Side-chain changes in a minibinder against an ABM domain-containing protein

The target was an ABM domain-containing protein from Ignavibacteria bacterium.

Target sequence: MDKKIFWVLDTEIKDGKTDEVKSLMNEMIDFTQKNEPGAVHYEWFISSDSKKCTLFEHYSDSDAAMVHLNSFGKNFGMRFMSLLAVKKYVVFGKPDENLKNALDKLGCIYMESISGFSKIINFCYCF

Starting binder sequence: QLTEEEKIAAHQGFMGVQEKLLELPSDISKKELKELEKLFDKFMKDPKYYDKLMKAIDKIKKQ

Backbone model:
Amino acid sequence: MDKKIFWVLDTEIKDGKTDEVKSLMNEMIDFTQKNEPGAVHYEWFISSDSKKCTLFEHYSDSDAAMVHLNSFGKNFGMRFMSLLAVKKYVVFGKPDENLKNALDKLGCIYMESISGFSKIINFCYCF
Amino acid sequence: QLTEEEKIAAHQGFMGVQEKLLELPSDISKKELKELEKLFDKFMKDPKYYDKLMKAIDKIKKQ
């Protein structure tokens, strides 16, 4: 519970670039799924008018989130920022000092958990 | 560990870089794209790369 890092990234797709965004999305999903065991949920959502994308990203802990940020910057960051305008970045959980230092440079909103549950993570490790 | 002033400056630099990247021409070469990707990666890790990255973007836009 206290180790989990989630974030939601709201973006606007650059006019005329939807096909390029879908291509980048497929590359990022494939890379993340194959290389990041700590990325436990990684999903892109598109608005009904196809003008906005929202990314939901769930990392098992701060180290897993840092692995993703480093892979993003190295492999995808420039293409991403040339195709999608970041509008809002909300980070849920309690980032450790290393992750917080990295996130502070990006200008996110930090939200700490009050209460809740997750059946998928809890049931996977009970057995 | 960043001071509050350094956090504000880093965020403003990041937003400025994003504005420039959204304006890149669609005919950028693969070589230029790779060079920008490397500089962007360094910039994400260290704000001191801001000027070098902005100069590289401007050079491409002037072509």
């Amino acid at each position: 519970m206290d180790k989990k890092i989630f974030w939601v990234l709201d973006t606007e797709i650059k006019d005329g670039k939807t096909d390029e965004v879908k291509s980048l999305m497929n590359e990022m999903i494939d890379f993340t799924q194959k290389n990041e065991p700590g990325a436990v949920h990684y999903e892109w959502f598109i608005s009904s008018d196809s003008k906005k994308c929202t990314l939901f990203e769930h990392y098992s802990d701060s180290d897993a989130a840092m692995v993703h940020l480093n892979s993003f910057g190295k492999n995808f960051g420039m293409r991403f920022m040339s195709l999608l305008a970041v509008k809002k970045y909300v980070v849920f959980g309690k980032p450790d000092e290393n992750l917080k230092n990295a996130l502070d440079k990006l200008g996110c909103i930090y939200m700490e958990s009050i209460s809740g549950f997750s059946k998928i993570i809890n049931f996977c490790y009970c057995f | 560990q960043l001071t509050e002033e350094e956090k504000i400056a880093a965020h403003q630099g990041f937003m400025g870089v994003q504005e420039k990247l959204l304006e890149l021409p669609s005919d950028i070469s693969k070589k230029e794209l790779k060079e920008l990707e490397k500089l962007f990666d360094k910039f994400m890790k260290d704000p001191k790369y801001y000027d070098k990255l902005m100069k590289a973007i401007d050079k491409i836009k002037k072509q």

Nothing here was measured at the bench; all structures and binding effects were computed predictions.

1. With F14H and L24F introduced, the binder's predicted affinity fell sharply, and the starting design remained the baseline. F14, in the binder's first helix, had rested against target M81 and L106, while binder loop residue L24 had only grazed target K14 and M78. The mutant could not be placed reliably on the target. A polar histidine may have suited those greasy neighbors poorly, but the effects of the two changes could not be separated.

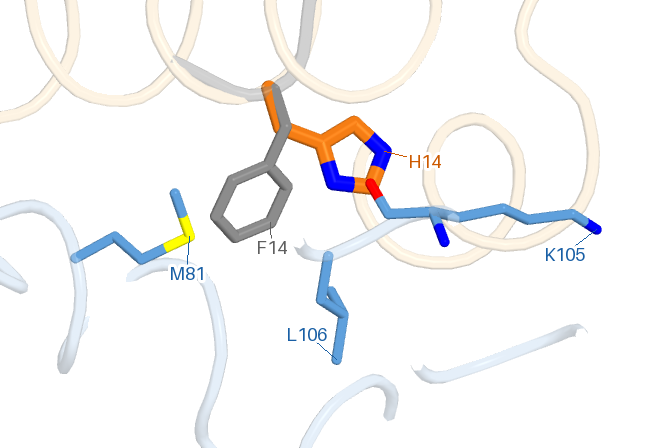
The F14H change beside target M81, K105 and L106, with the old side chain in gray, the new one in orange and target residues in blue. Dashes in these pictures mark polar contacts in a single prediction; the discussion ignores those that don't recur across predictions.

2. For M44S, the model expected binding to fall, and the change was dropped. M44, in the binder's second helix, had lain against target F72 and G73. No trustworthy complex emerged for the mutant, though a short, polar serine would plausibly have left that surface uncovered.

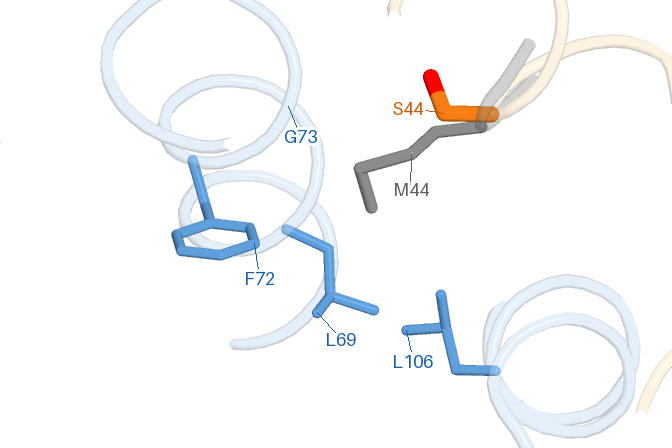
The M44S change, with target L69, F72, G73 and L106.

3. When the binder took on M44W, the predicted result was a large improvement in binding, and this mutant became the baseline. The tryptophan kept the methionine's contacts with target F72 and G73, reached target L106 and formed a hydrogen bond to the backbone of target L69. Binder H11 also gained contact with target L106. The indole probably suited this site because it combines a broad nonpolar face with an NH that can donate to a backbone carbonyl.

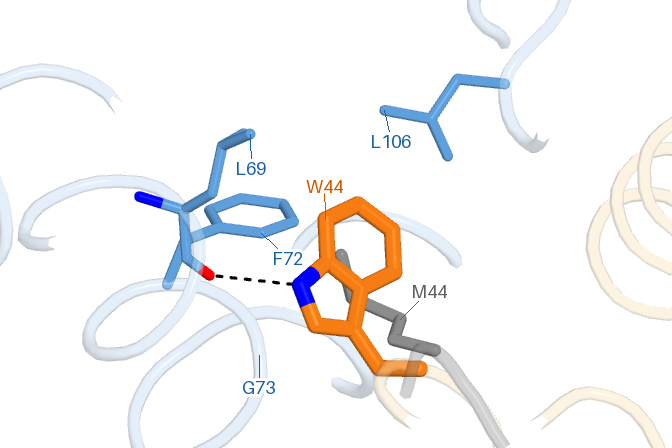
The M44W change, with target L69, F72, G73 and L106.

4. On Q18Y, the computed call was far worse, so the baseline stood. Q18, in the binder's first helix, had touched target M81, A85 and V86 and hydrogen-bonded to the V86 backbone. The mutant had no dependable bound structure. A likely reading was that tyrosine was too bulky and rigid to replace an amide lying so close to the target's strand.

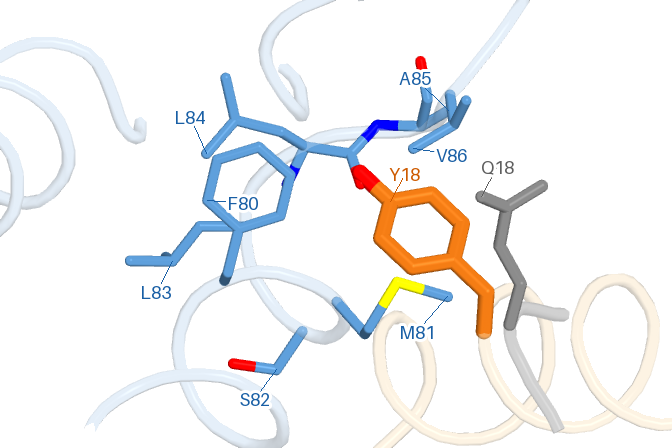
The Q18Y mutant laid onto the baseline's pose, with target F80 through V86.

5. The pair A10W and W44L worsened predicted binding greatly and was not kept. In the binder's first helix, W10 met target K105 just as alanine had. Binder L44 retained only target G73, giving up F72, L106 and the hydrogen bond to L69. Binder H11 lost target L106 and G107, and binder P47 lost target K105, although binder Q18 gained a hydrogen bond to the target L84 backbone. These losses pointed toward removal of the indole at position 44, but A10W was never tested alone.

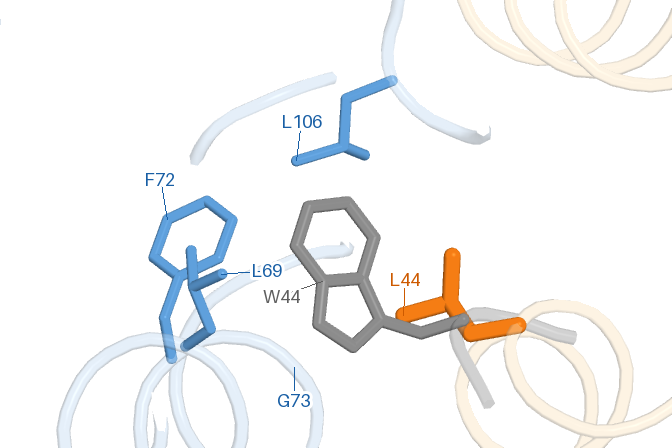
The W44L change, with target L69, F72, G73 and L106.

6. For L24A, the predicted binding outlook was strongly negative, and leucine stayed. This binder loop residue had only brushed target K14 and M78, yet the alanine mutant could not be docked with any certainty. Such faint contacts did not explain the result. The leucine may have helped support the turn between the binder's first two helices.

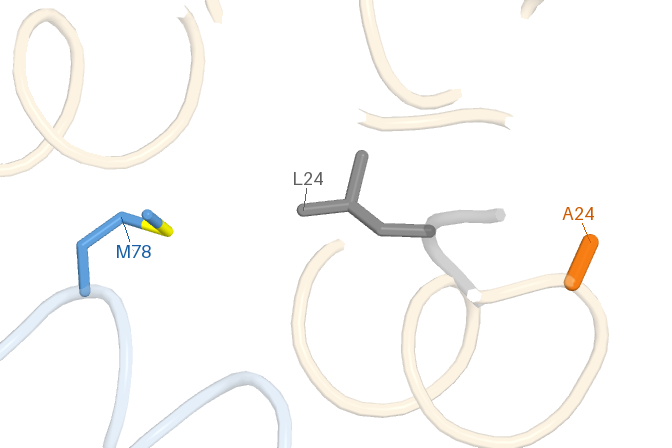
The L24A mutant laid onto the baseline's pose, with target M78.

7. With L21V introduced, predicted affinity held roughly steady, and the baseline was retained. In the binder's first helix, valine met the same target residues as leucine: M78, M81 and S82. Binder L22 picked up packing against target K14, while binder L33 lost target M78. A smaller hydrophobic side chain apparently sufficed for this methionine-rich patch.

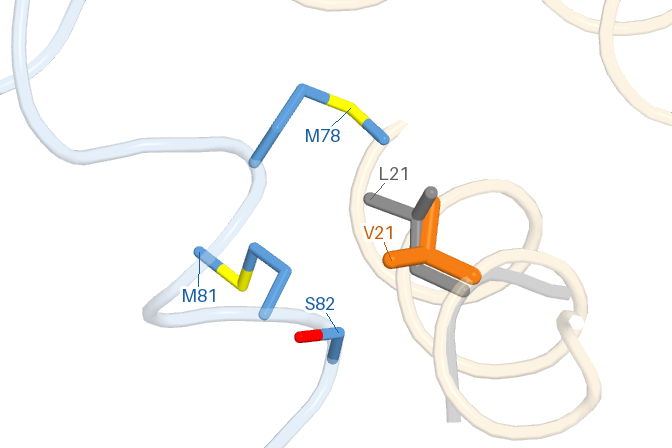
The L21V change, with target M78, M81 and S82.

8. For H11I, the model expected binding to rise, and the change joined W44 in the baseline. H11, in the binder's first helix, had contacted target L106 and G107 and shared a backbone-to-backbone hydrogen bond with target K105. Isoleucine kept only the G107 contact, so the contacts did not account for the gain. Possibly a nonpolar side chain sat more comfortably against the glycine, or better supported the binder's helix.

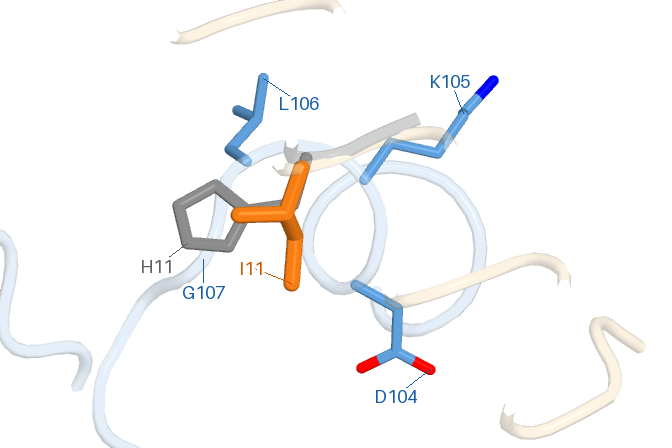
The H11I change, with target D104, K105, L106 and G107.

9. When the binder took on L33E and E37T, the modelled result was improved binding, and both changes were carried forward. Both original residues, in the binder's second helix, had leaned on target M78. E33 preserved that contact and added packing and a salt bridge with target R79, whereas T37 only skimmed target G73, K74 and M78. The new charge pair at the edge of the hydrophobic patch was an appealing explanation, but neither change was isolated.

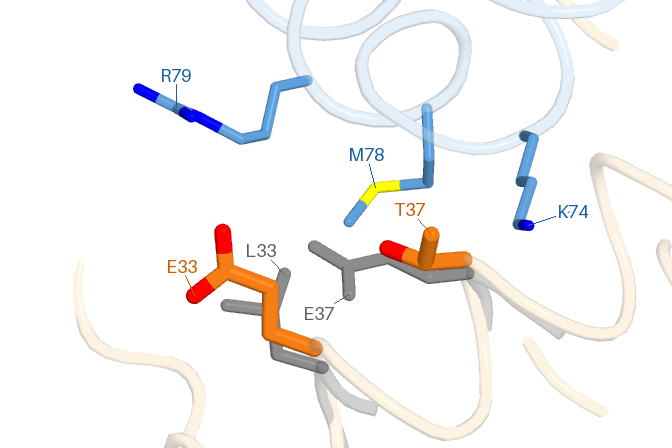
The L33E and E37T changes, with target K74, M78 and R79.

10. On K45R, the computed call was no real difference, and lysine stayed. At the end of the binder's second helix, arginine kept the backbone hydrogen bond to target K105 and added packing and a hydrogen bond with target N70. The extra polar contact may have done little more than repay the cost of displacing water and fixing a flexible side chain.

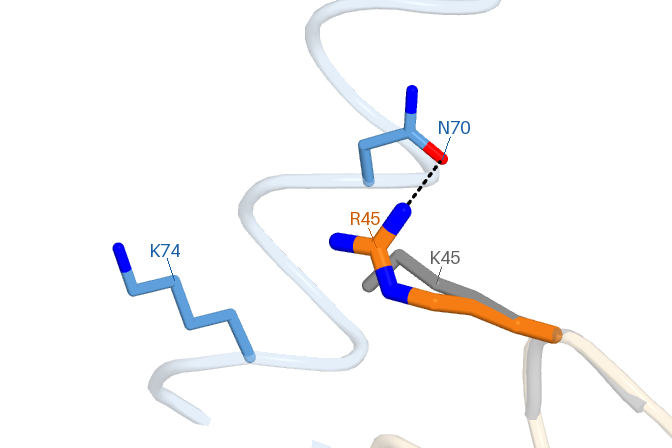
The K45R change, with target N70 and K74.

11. Next came L21D, which greatly worsened predicted binding and was discarded. Binder L21 had nestled against target M78, M81 and S82, but aspartate made no lasting contact. Binder Q18 lost its packing on target M81 and A85, and binder L22 lost its backbone hydrogen bond to target K14, while binder V17 and L22 came into contact with target M81. Since valine had been tolerated, the likely problem was placing a charge against the methionines, more than shortening the side chain.

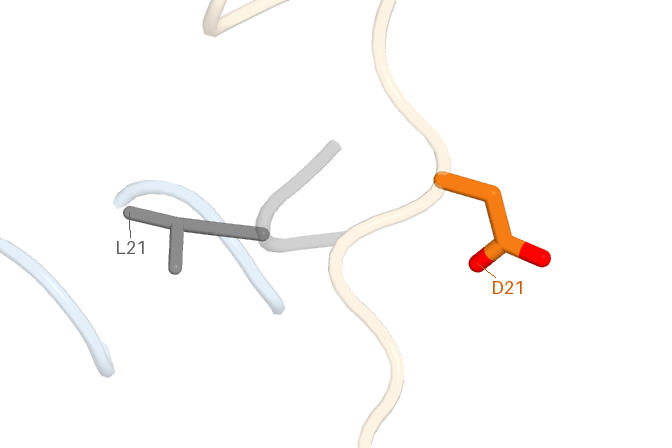
The L21D change, with the old binder laid onto the new pose and no target residue near enough to draw.

12. For L21V with L22V, the predicted binding outlook was strongly negative, and the baseline stood. Binder V21 again covered target M78, M81 and S82. Late in the binder's first helix, L22 had contacted target S82 and A85, but V22 touched only target K14. The backbone hydrogen bonds from binder positions 22 and 24 to that lysine both disappeared. L21V alone had been neutral on an earlier baseline, so suspicion fell on L22V or on the combination; adjacent beta-branched residues may have distorted the end of the helix.

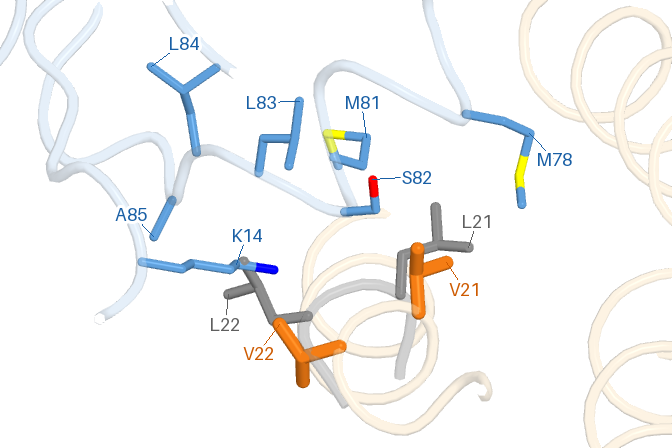
The L21V and L22V changes, with target K14, M78 and M81 through A85.

13. With L2R and S26I introduced, predicted affinity fell, and neither change was kept. Near the binder's N terminus, L2 had lain along target K105, whereas arginine found no stable partner. In the binder's connecting loop, I26 settled against target K17, which serine had scarcely reached, and binder W44 gained a backbone hydrogen bond to target K105. A positive charge near that lysine may have been unfavorable, though S26I could also have contributed.

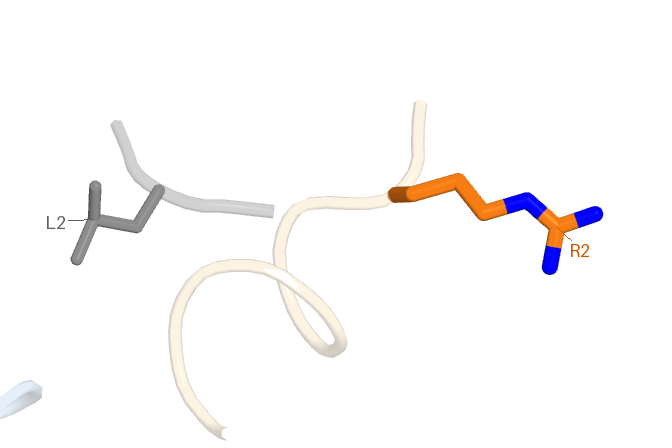
The L2R change, with the old binder laid onto the new pose and no target residue near enough to draw.

14. For Q18N with D41W, the model expected binding to rise, and both entered the baseline. Binder N18 gave up glutamine's packing on target A85 and V86 but still touched M81, and its hydrogen bonding extended from the backbone of target V86 to those of M81 and L84. In the binder's second helix, W41 kept aspartate's contacts with target G73 and K74 and added N70. Binder L22 also gained packing on target K14, and binder S26 a hydrogen bond to target K17. The shorter amide may have matched the backbone better, and the indole may have covered more of the target's helix, but their shares remained unknown.

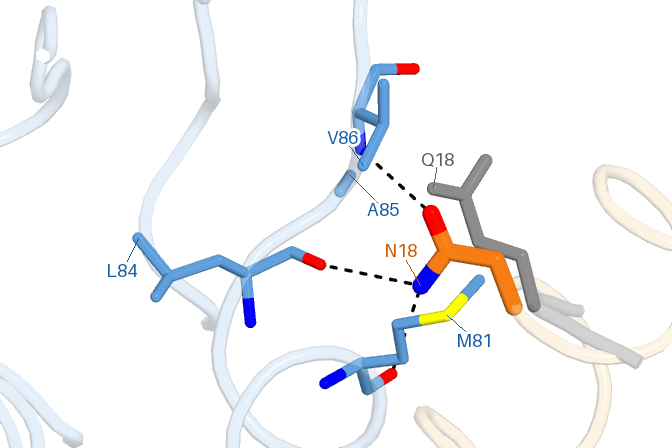
The Q18N change, with target M81, L84, A85 and V86.

15. When the binder took on F14W and F40Y, the predicted result was weaker binding, so both phenylalanines stayed. Binder F14 had touched target L106, and tryptophan reached M81 and V86 as well. In the binder's second helix, Y40 retained target G77, M78 and M81 but lost G73, while binder W44 gained packing on target L69. Wider contact did not bring a better prediction. Crowding by the indole or burial of the tyrosine hydroxyl could have been responsible.

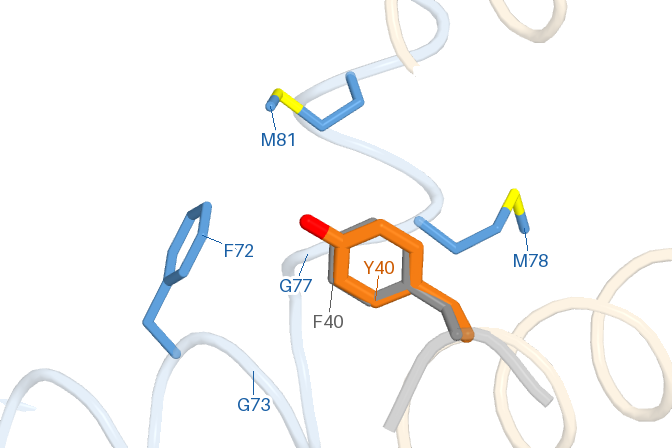
The F40Y change, with target F72, G73, G77, M78 and M81.

16. On E23Q with D58E, the computed call was about the same, and the baseline was retained. Neither E23, ending the binder's first helix, nor D58, in its third, had engaged the target consistently. Q23 only just reached target K14, and E58 still made no lasting contact. The outcome fitted conservative changes outside the main interface.

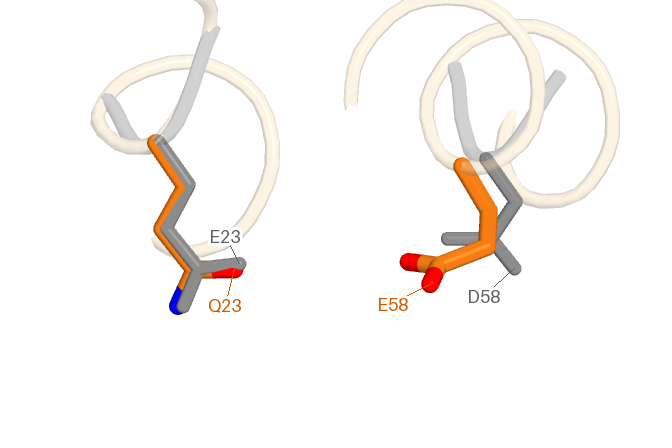
The E23Q and D58E changes, with no target residue near enough to draw.

17. The change L2M tended to leave predicted binding alone and was not adopted. At this binder loop position, methionine kept leucine's contact with target K105 and added D104. Either nonpolar side chain seemed able to lie along the lysine's hydrocarbon stem.

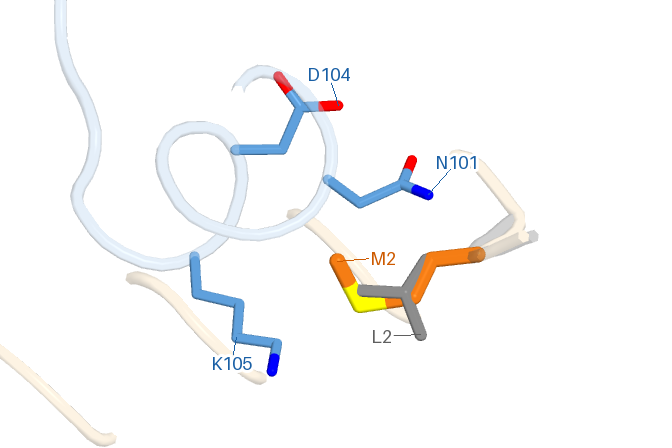
The L2M change, with target N101, D104 and K105.

The best design overall was mutant 14, which carried H11I, Q18N, L33E, E37T, D41W and M44W. It was predicted to bind far better than the starting design, and its interface was modelled with confidence.

Final binder sequence: QLTEEEKIAAIQGFMGVNEKLLELPSDISKKEEKELTKLFWKFWKDPKYYDKLMKAIDKIKKQ

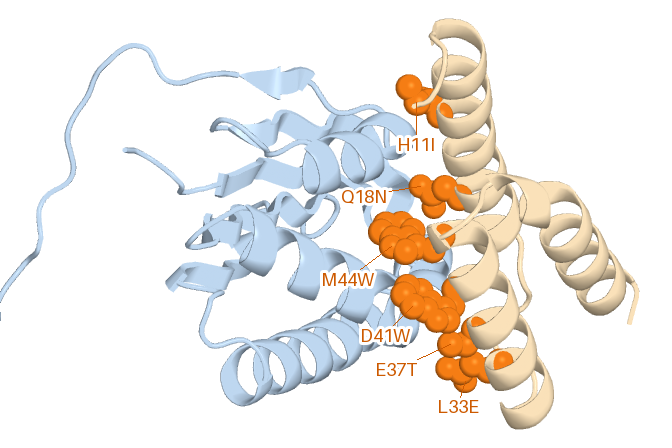
The whole final complex, with the target in pale blue, the binder in pale orange and the side chains that differ from the start as orange spheres.

The predictions favored a nonpolar binder face over target G77, M78 and M81, supplied by binder L21, L36 and F40, with valine tolerated at position 21. Binder I11 and F14 covered target G107 and L106, while binder L2, A10 and P47 lay against target K105. The clearest single gain came from tryptophan at binder position 44, which spanned target F72, G73 and L106 and bonded to the L69 backbone.

Around that core, the predictions favored a small amide at binder position 18, facing the backbone of target M81, L84 and V86, together with tryptophan at binder position 41, against target N70, G73 and K74. They also favored glutamate at binder position 33, beside target R79, together with threonine at 37. Each of these pairs was tested only as a unit. Binder L22 and L24, whose backbones held target K14, appeared worth preserving.

On the binder, the predictions argued against an acidic residue at position 21, tyrosine at 18, serine at 44 and alanine at 24. With less certainty, because the changes came in pairs, they also discouraged leucine at 44, valine at 22, arginine at 2, and replacing F14 or F40 with a larger or more polar ring.